# Side-chain swaps in a minibinder for a bacterial AtuA-like ferredoxin-fold domain-containing protein

Target sequence: MKIALSEIAYARSGDKGSQANIGLIAYNEKGYALLEKKLTLPLLLSYFSPLNPNQIIRYDLPNLLAFNIILKGVLKGGASECLSLDSQGKSLGQALLNLELELTEDERKEASSYKETK

Starting binder, 70 residues: SSEEDEEIIEKLRHLFFRAIREALKHAQPSEPLGEEERKEDEKLMKEFLEEWAEELLEELREMLRRARQQ

Here is the predicted structure of the unmutated complex.
Amino acid sequence: MKIALSEIAYARSGDKGSQANIGLIAYNEKGYALLEKKLTLPLLLSYFSPLNPNQIIRYDLPNLLAFNIILKGVLKGGASECLSLDSQGKSLGQALLNLELELTEDERKEASSYKETK
Amino acid sequence: SSEEDEEIIEKLRHLFFRAIREALKHAQPSEPLGEEERKEDEKLMKEFLEEWAEELLEELREMLRRARQQ
Repeated sequence: MKIALSEIAYARSGDKGSQANIGLIAYNEKGYALLEKKLTLPLLLSYFSPLNPNQIIRYDLPNLLAFNIILKGVLKGGASECLSLDSQGKSLGQALLNLELELTEDERKEASSYKETK
Repeated sequence: SSEEDEEIIEKLRHLFFRAIREALKHAQPSEPLGEEERKEDEKLMKEFLEEWAEELLEELREMLRRARQQ
């Protein structure tokens, strides 16, 4: 079944220089493992292709159950073309949360639950 | 009390910043990068994550303040 990343993770984004940073934190370890495997660099490149980034790099931060996804070159073209540096960066996090993954019902249930402490 | 809330916020701030530093020590990029590019990415990621942590702490502070006003 197709599920949006918002069901299994939280995101916030911002701009730093000419690049955008997207922080994505899974709700639990199961969600992190699914994202590590399924949220691949080719998928990210296809999803964000309309922004024509020079490069996308995914940094894995397993201790935080998180990823930092960097889109390089997306803020080129000057301030007027960016509309607003902060608003452009903030919308990218929400855009990532709308990305859909194909998960089984069990995977969705396990990844969308509150964080387990075990 | 509001004084106790600020002590909790400060402890969480310290823990968040420590966790960020530890996470960045083990950060793994999705493809090989030159050393200078990795260091620049790490610097910018640190600044971004610390700003995000401060925003979360401020949201928590506001939440606690509103709960006391009820």

The site lies mostly on the target's strands, bordered by helical residues including L61, N63 and L64. The binder has two helices joined by a loop. Helix 1 ends near target L61 and L64, the loop runs alongside target I57 to D60, and helix 2 crosses the strands from target K72 to Y10. All structures and outcomes here are computed predictions, plausible but untested by experiment.

Each candidate is built on the reference, the best design so far, and compared with it. Swaps always refer to the binder.

## The loop and its neighbors

L33F/E51Q underperforms the starting design in silico. In the loop, F33 keeps the leucine's contact with target I57 and also reaches target Q55. On helix 2, neutral Q51 gives up the salt bridge that E51 makes with target K16. The lost charge pair may outweigh the added surface, but the two effects are not separated.

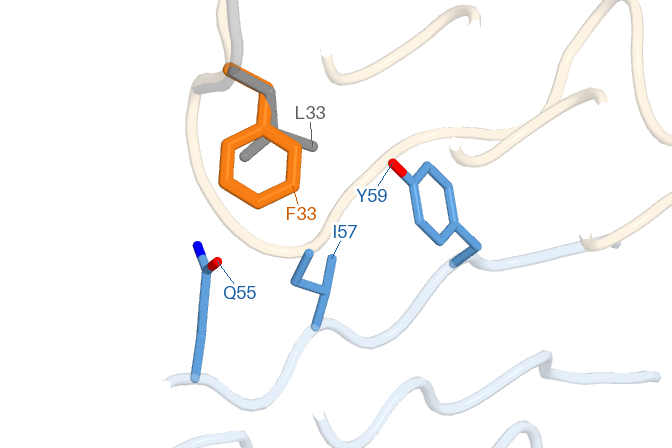
L33F beside target Q55, I57 and Y59, with the old side chain in gray, the new one in orange and target residues in blue. Each close-up shows one of several predicted models, with close polar atoms joined by dashes; the text goes by what most predictions agree on, which may be fewer bonds.

A23E/A27E is predicted to weaken binding. At the end of helix 1, E23 retains the alanine's contacts with target L61 and L64 and adds hydrogen bonds to target N63. Loop residue 27, previously at the fringe, now rests on target Y59. However, the backbone hydrogen bond between binder Q28 and target D60 disappears, suggesting that carboxylates near this largely nonpolar patch unsettle the loop.

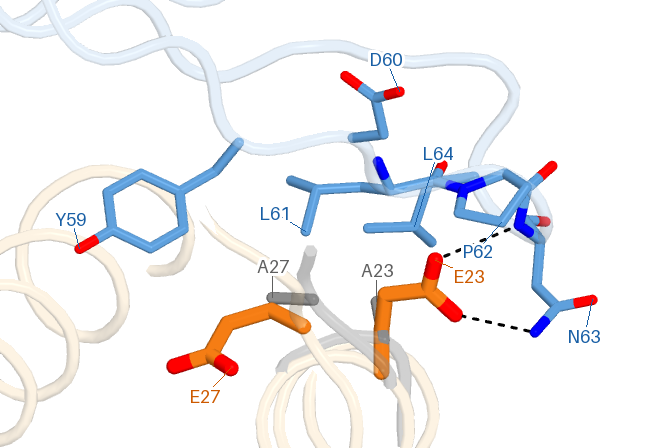
A23E/A27E with target Y59, D60, L61, N63 and L64.

S30D/R38I also ranks worse. D30 lies against target R58 and hydrogen-bonds to its backbone just as the serine does, without forming a salt bridge. Position 38 on helix 2 only grazes target Y59 as either residue. The contacts do not explain the decline.

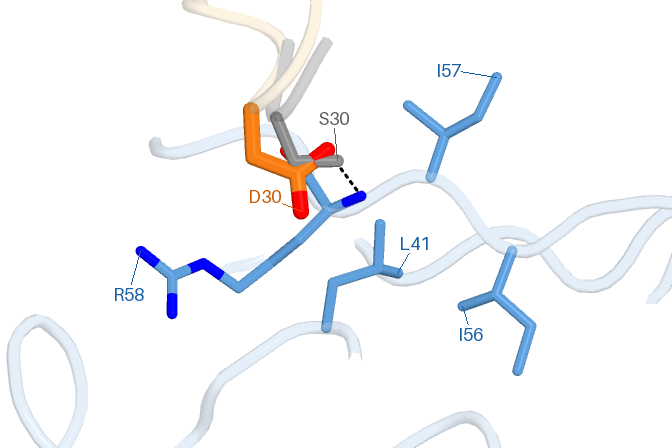
S30D near target L41, I57 and R58.

With Q28K/E47D, the ranking is essentially unchanged, and the reference stays. K28 preserves the hydrogen bond to target D60, which involves only backbone atoms. The shorter D47 loses a marginal contact with target K16, while binder L44 replaces M45 against target I70.

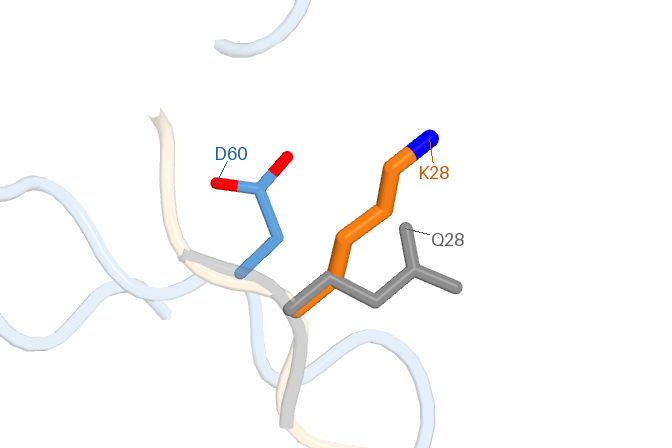
Q28K beside target D60.

Q28E/P29R is computed to be unfavorable. The backbone bond survives, but E28 brings a negative charge close to target D60. R29 still lies against target Y59, although it lacks proline's constraint on the backbone. Repulsion, a looser loop or both could be responsible.

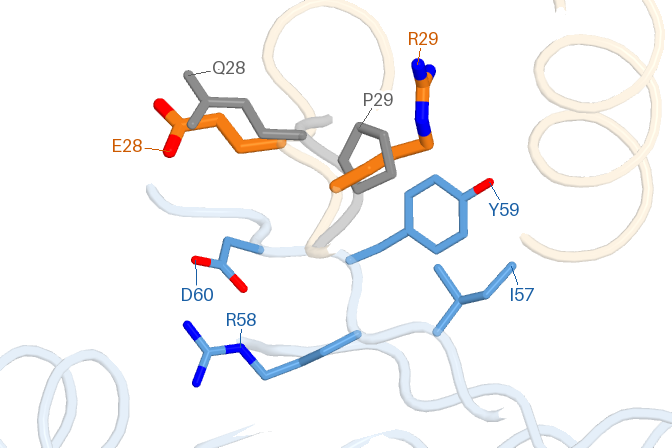
Q28E/P29R alongside target I57, R58, Y59 and D60.

## Along helix 2

Q69E makes no appreciable difference in silico and is not kept. Position 69, near the binder's C-terminus, has no persistent contact with the target as either glutamine or glutamate, so the added charge probably goes unnoticed.

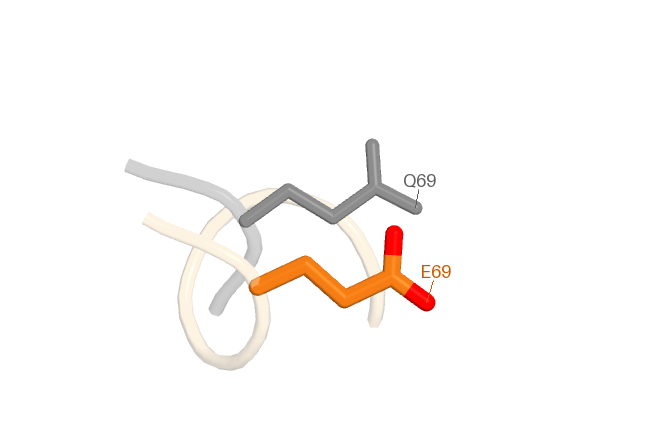
Q69E, with no target residue close enough to be drawn.

L49F/L56M is predicted to strengthen binding and becomes the reference. Where L49 only brushes target L61 and N68, the phenyl ring settles against both and against target A66. Binder L24 and A27 also come into contact with target L61, and binder L33 with target Y59, although M45 leaves target I70. Position 56 stays off the interface. The ring plausibly fills a gap between binder and target, but this pair alone cannot assign the credit.

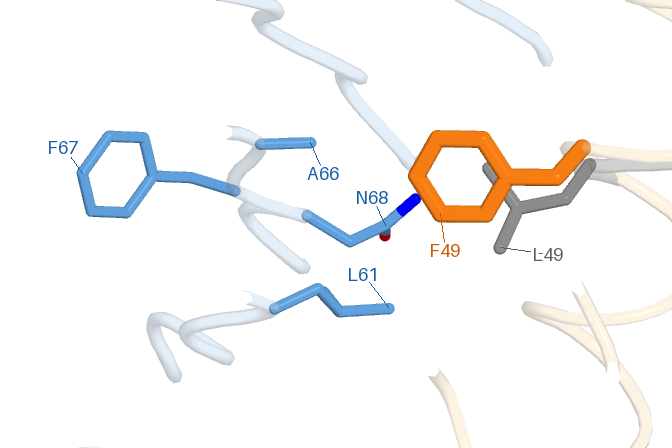
L49F among target L61, A66, F67 and N68.

W52M underperforms the new reference by a wide margin. The tryptophan spreads over target Y10, A11, R12, G23 and I25, whereas methionine reaches only R12 and I25. Binder L33 also loses target Y59. A thin, flexible chain apparently cannot cover the surface that suits a broad, flat indole.

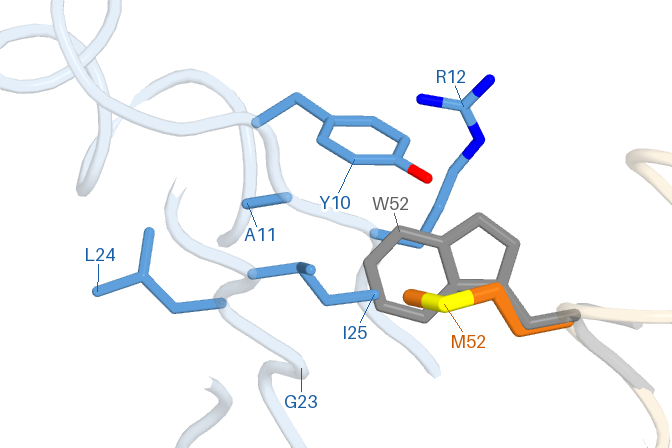
W52M over target Y10, A11, R12, G23 and I25.

E37L/F49L ranks far worse. L37 forfeits the salt bridge to target K72, and L49 withdraws from target A66 and N68, scarcely reaching L61. The contacts that binder L24, A27 and L33 gained alongside F49 vanish even though M56 remains. This ties them tentatively to the ring, though the lost salt bridge may share in the decline.

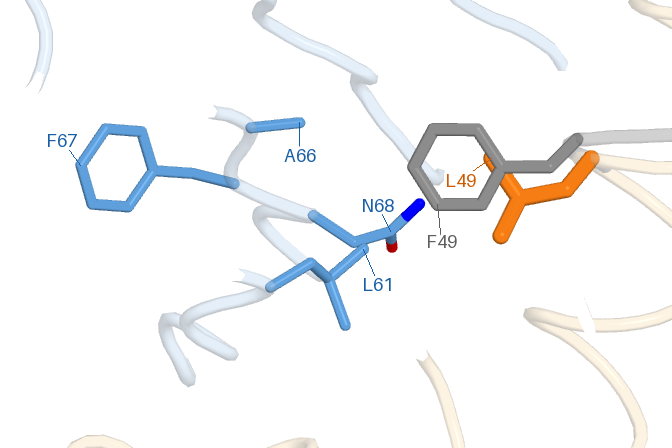
F49L near target L61, A66 and N68.

## Where the helices meet the target

A23L/F48K is computed to be strongly unfavorable, and the model cannot place the binder reliably. In the reference, A23 touches target L64, and F48 on helix 2 covers target R12, S13, G14, N21 and G23. Glycines leave room for a ring to approach the strand backbone, where a lysine's charge would be hard to accommodate. The bulkier L23 may contribute too.

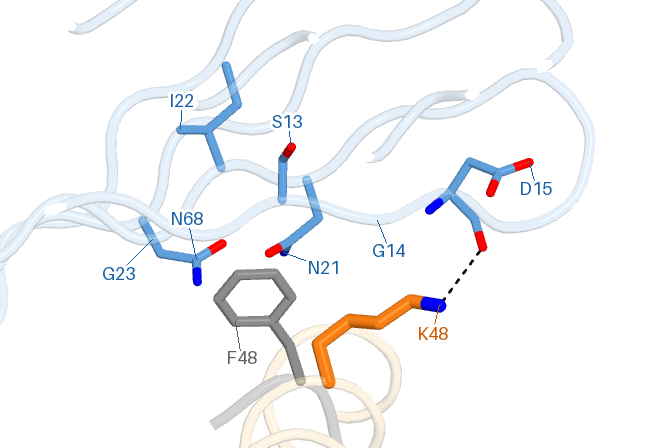
F48K with target S13, G14, N21 and G23.

A23R on its own is predicted to weaken binding sharply. The arginine keeps contact with target L64, extends to target N63 and hydrogen-bonds to its backbone, while binder L33 loses target Y59. As with E23, added polar contacts bring no net benefit. The end of helix 1 seems to need a small residue to sit properly.

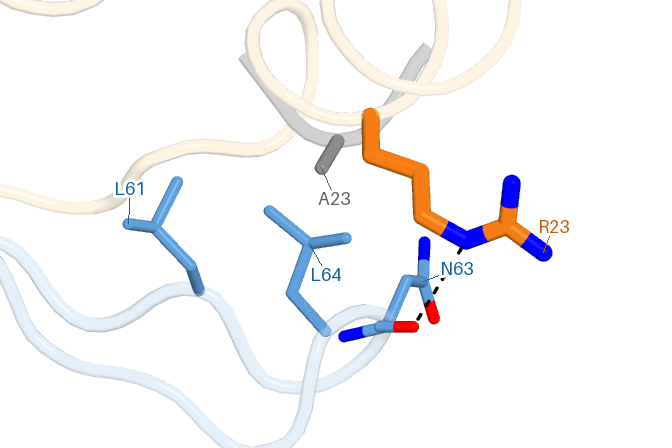
A23R beside target L61, N63 and L64.

A27L/E37N ranks worse. The larger L27 meets target Y59 instead of L61, and N37 cannot maintain the salt bridge to target K72. Binder Q28 loses its backbone bond to target D60, as it did with E27, and binder L24 and L33 lose target L61 and Y59, respectively. New contacts from binder A19 to target N63 and binder E31 to target L41 suggest a shifted fit, possibly caused by bulk at 27.

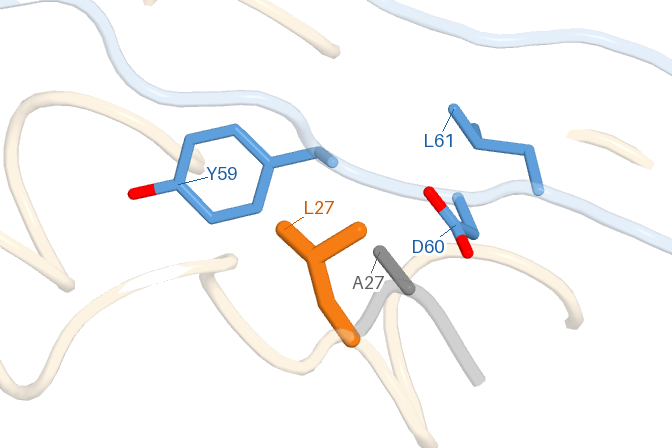
A27L next to target Y59, D60 and L61.

F49I underperforms heavily in silico. Isoleucine only skims target L61 and N68 and misses A66. Binder L24 and A27 separate from target L61, and binder E31 loses its hydrogen bond to target Q55. A new salt bridge from binder E59 to target R12 does not compensate. This single swap isolates the importance of F49: leucine and isoleucine are hydrophobic too, but appear to lack its reach.

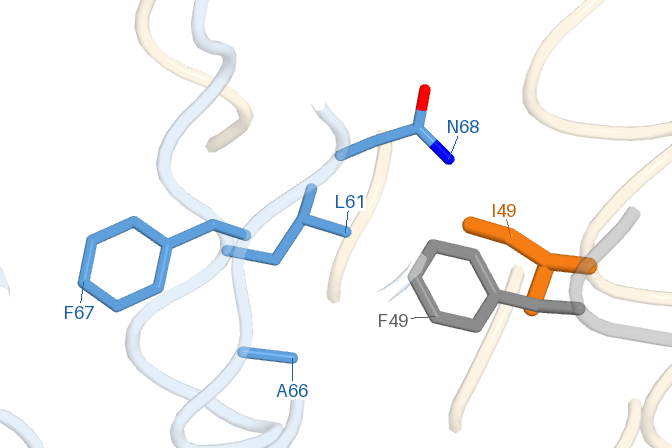
F49I facing target L61, A66 and N68.

## Around target Y59

P29L is computed to be unfavorable. Leucine keeps the proline's contact with target Y59, yet binder A27 loses target L61 and binder L33 loses Y59. Since arginine also preserves the local contact in a poorer candidate, proline's value probably lies in shaping the loop.

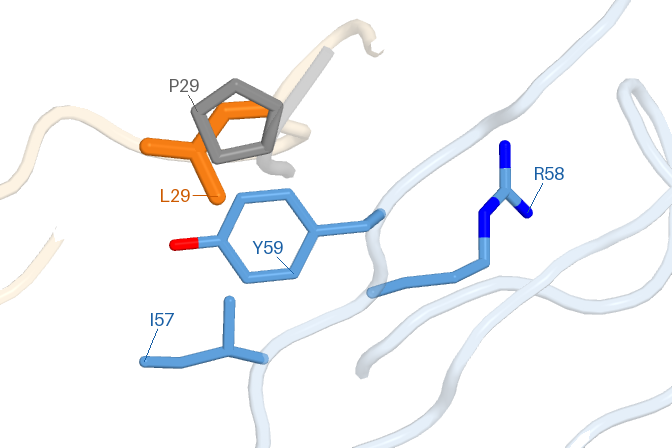
P29L alongside target I57, R58 and Y59.

For D41W, the prediction is much weaker binding. On helix 2, the aspartate accepts a hydrogen bond from target Y59 and forms a salt bridge with target K72. Tryptophan retains contact with target Y59 and I70 and adds Q19, but makes neither polar interaction. This spot appears to call for a compact carboxylate rather than more hydrophobic surface.

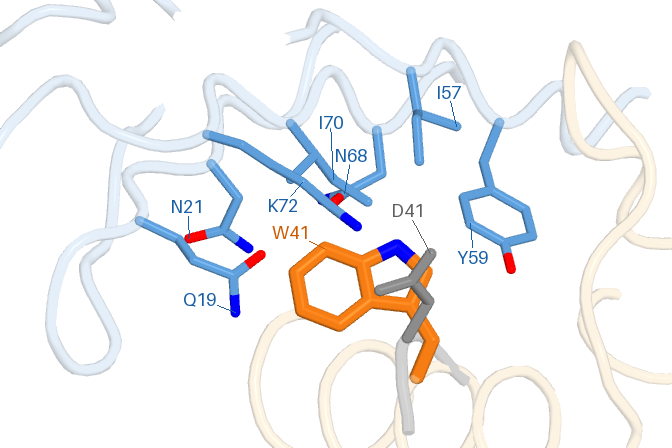
D41W among target Q19, Y59, I70 and K72.

E31Q/M45K ranks far worse, leaving the binder's placement too uncertain for its contacts to be read. In the reference, loop residue E31 hydrogen-bonds to target Q55, and M45 on helix 2 nestles against target Y59 and N68. Glutamine could in principle still make such a bond, so a lysine charge buried within the interface is the likelier cause, though it is not tested alone.

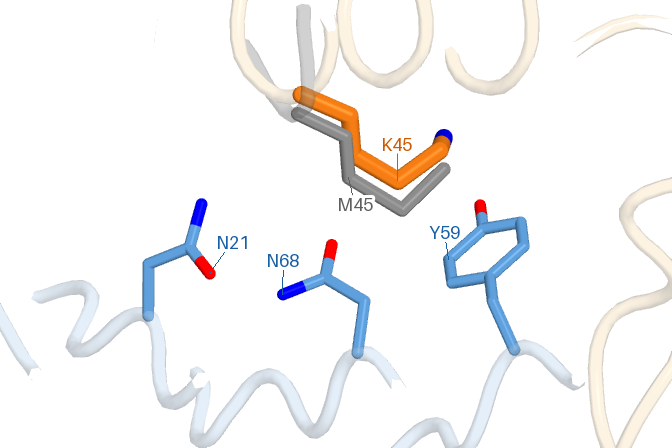
M45K near target N21, Y59 and N68.

## The strands near target Y10 and D60

W52Y is predicted to weaken binding substantially. Tyrosine holds target Y10 and I25 but gives up A11, R12 and G23. Binder F49 trades target N68 for I25 and L64, binder F48 loses target N21, and binder K43 approaches the like-charged target K16. Together with W52M, this suggests that the position needs the full size of the indole, and that aromatic character is not enough.

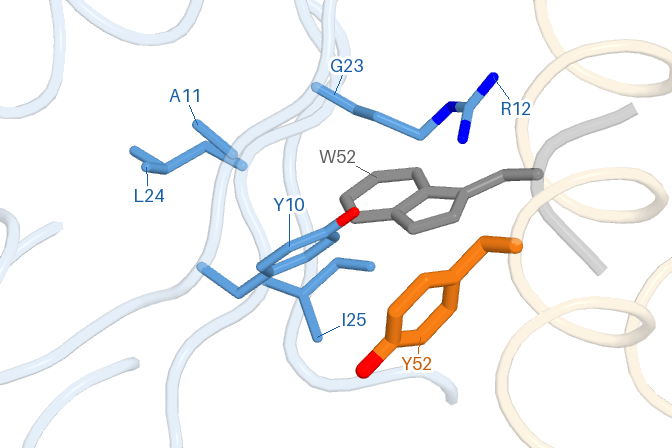
W52Y over target Y10, A11, R12, G23 and I25.

Q28I outperforms the reference in silico and is kept. The backbone hydrogen bond to target D60 persists, no contact is added, and binder A27 loses target L61, so the contacts do not account for the gain. One possibility is that β-branched isoleucine favors the extended backbone needed to pair with the target's strand.

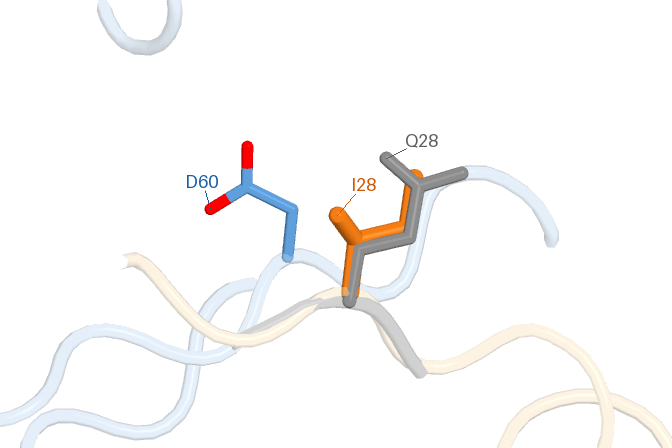
Q28I beside target D60.

## What the target favors

The best design carries Q28I/L49F/L56M. It ranks better than the start, and its interface is predicted with confidence.

Final sequence: SSEEDEEIIEKLRHLFFRAIREALKHAIPSEPLGEEERKEDEKLMKEFFEEWAEEMLEELREMLRRARQQ

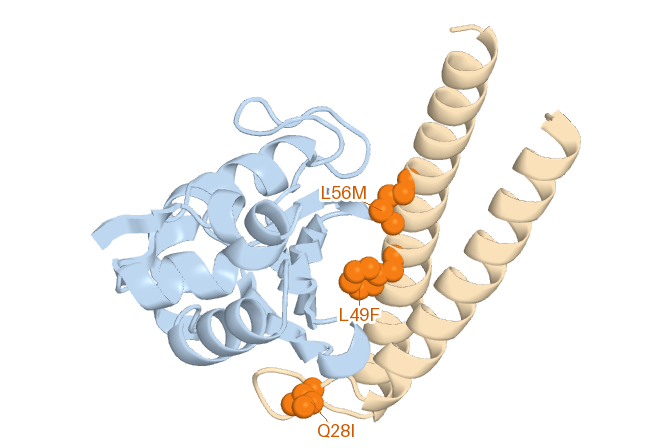
The final complex, with the target in pale blue, the binder in pale orange and the side chains that differ from the start as orange spheres.

The predictions favor an aromatic core on helix 2: tryptophan at 52 over target Y10 to R12, G23 and I25, and phenylalanine at 49 against target L61, A66 and N68. Smaller replacements at either position are costly. F48 and M45 continue this nonpolar face, and lysine at either appears disruptive, although that evidence comes only from paired swaps.

Acidic residues border the core. The best supported is D41, which engages target Y59 and K72. E37 also pairs with target K72, and both candidates that remove it fare worse, each with another swap present. In the final model, binder E47 and E55 form salt bridges with target K16 and R12, respectively.

In the loop, the predictions favor preserving the backbone bonds from binder positions 28 and 30 to target D60 and R58, with isoleucine at 28 and proline at 29. They favor alanine at 23 and, less certainly, at 27. The changes to avoid are bulk at those two positions, smaller side chains or buried charges in the core, loss of the carboxylate at 41 and, possibly, an acidic side chain beside target D60.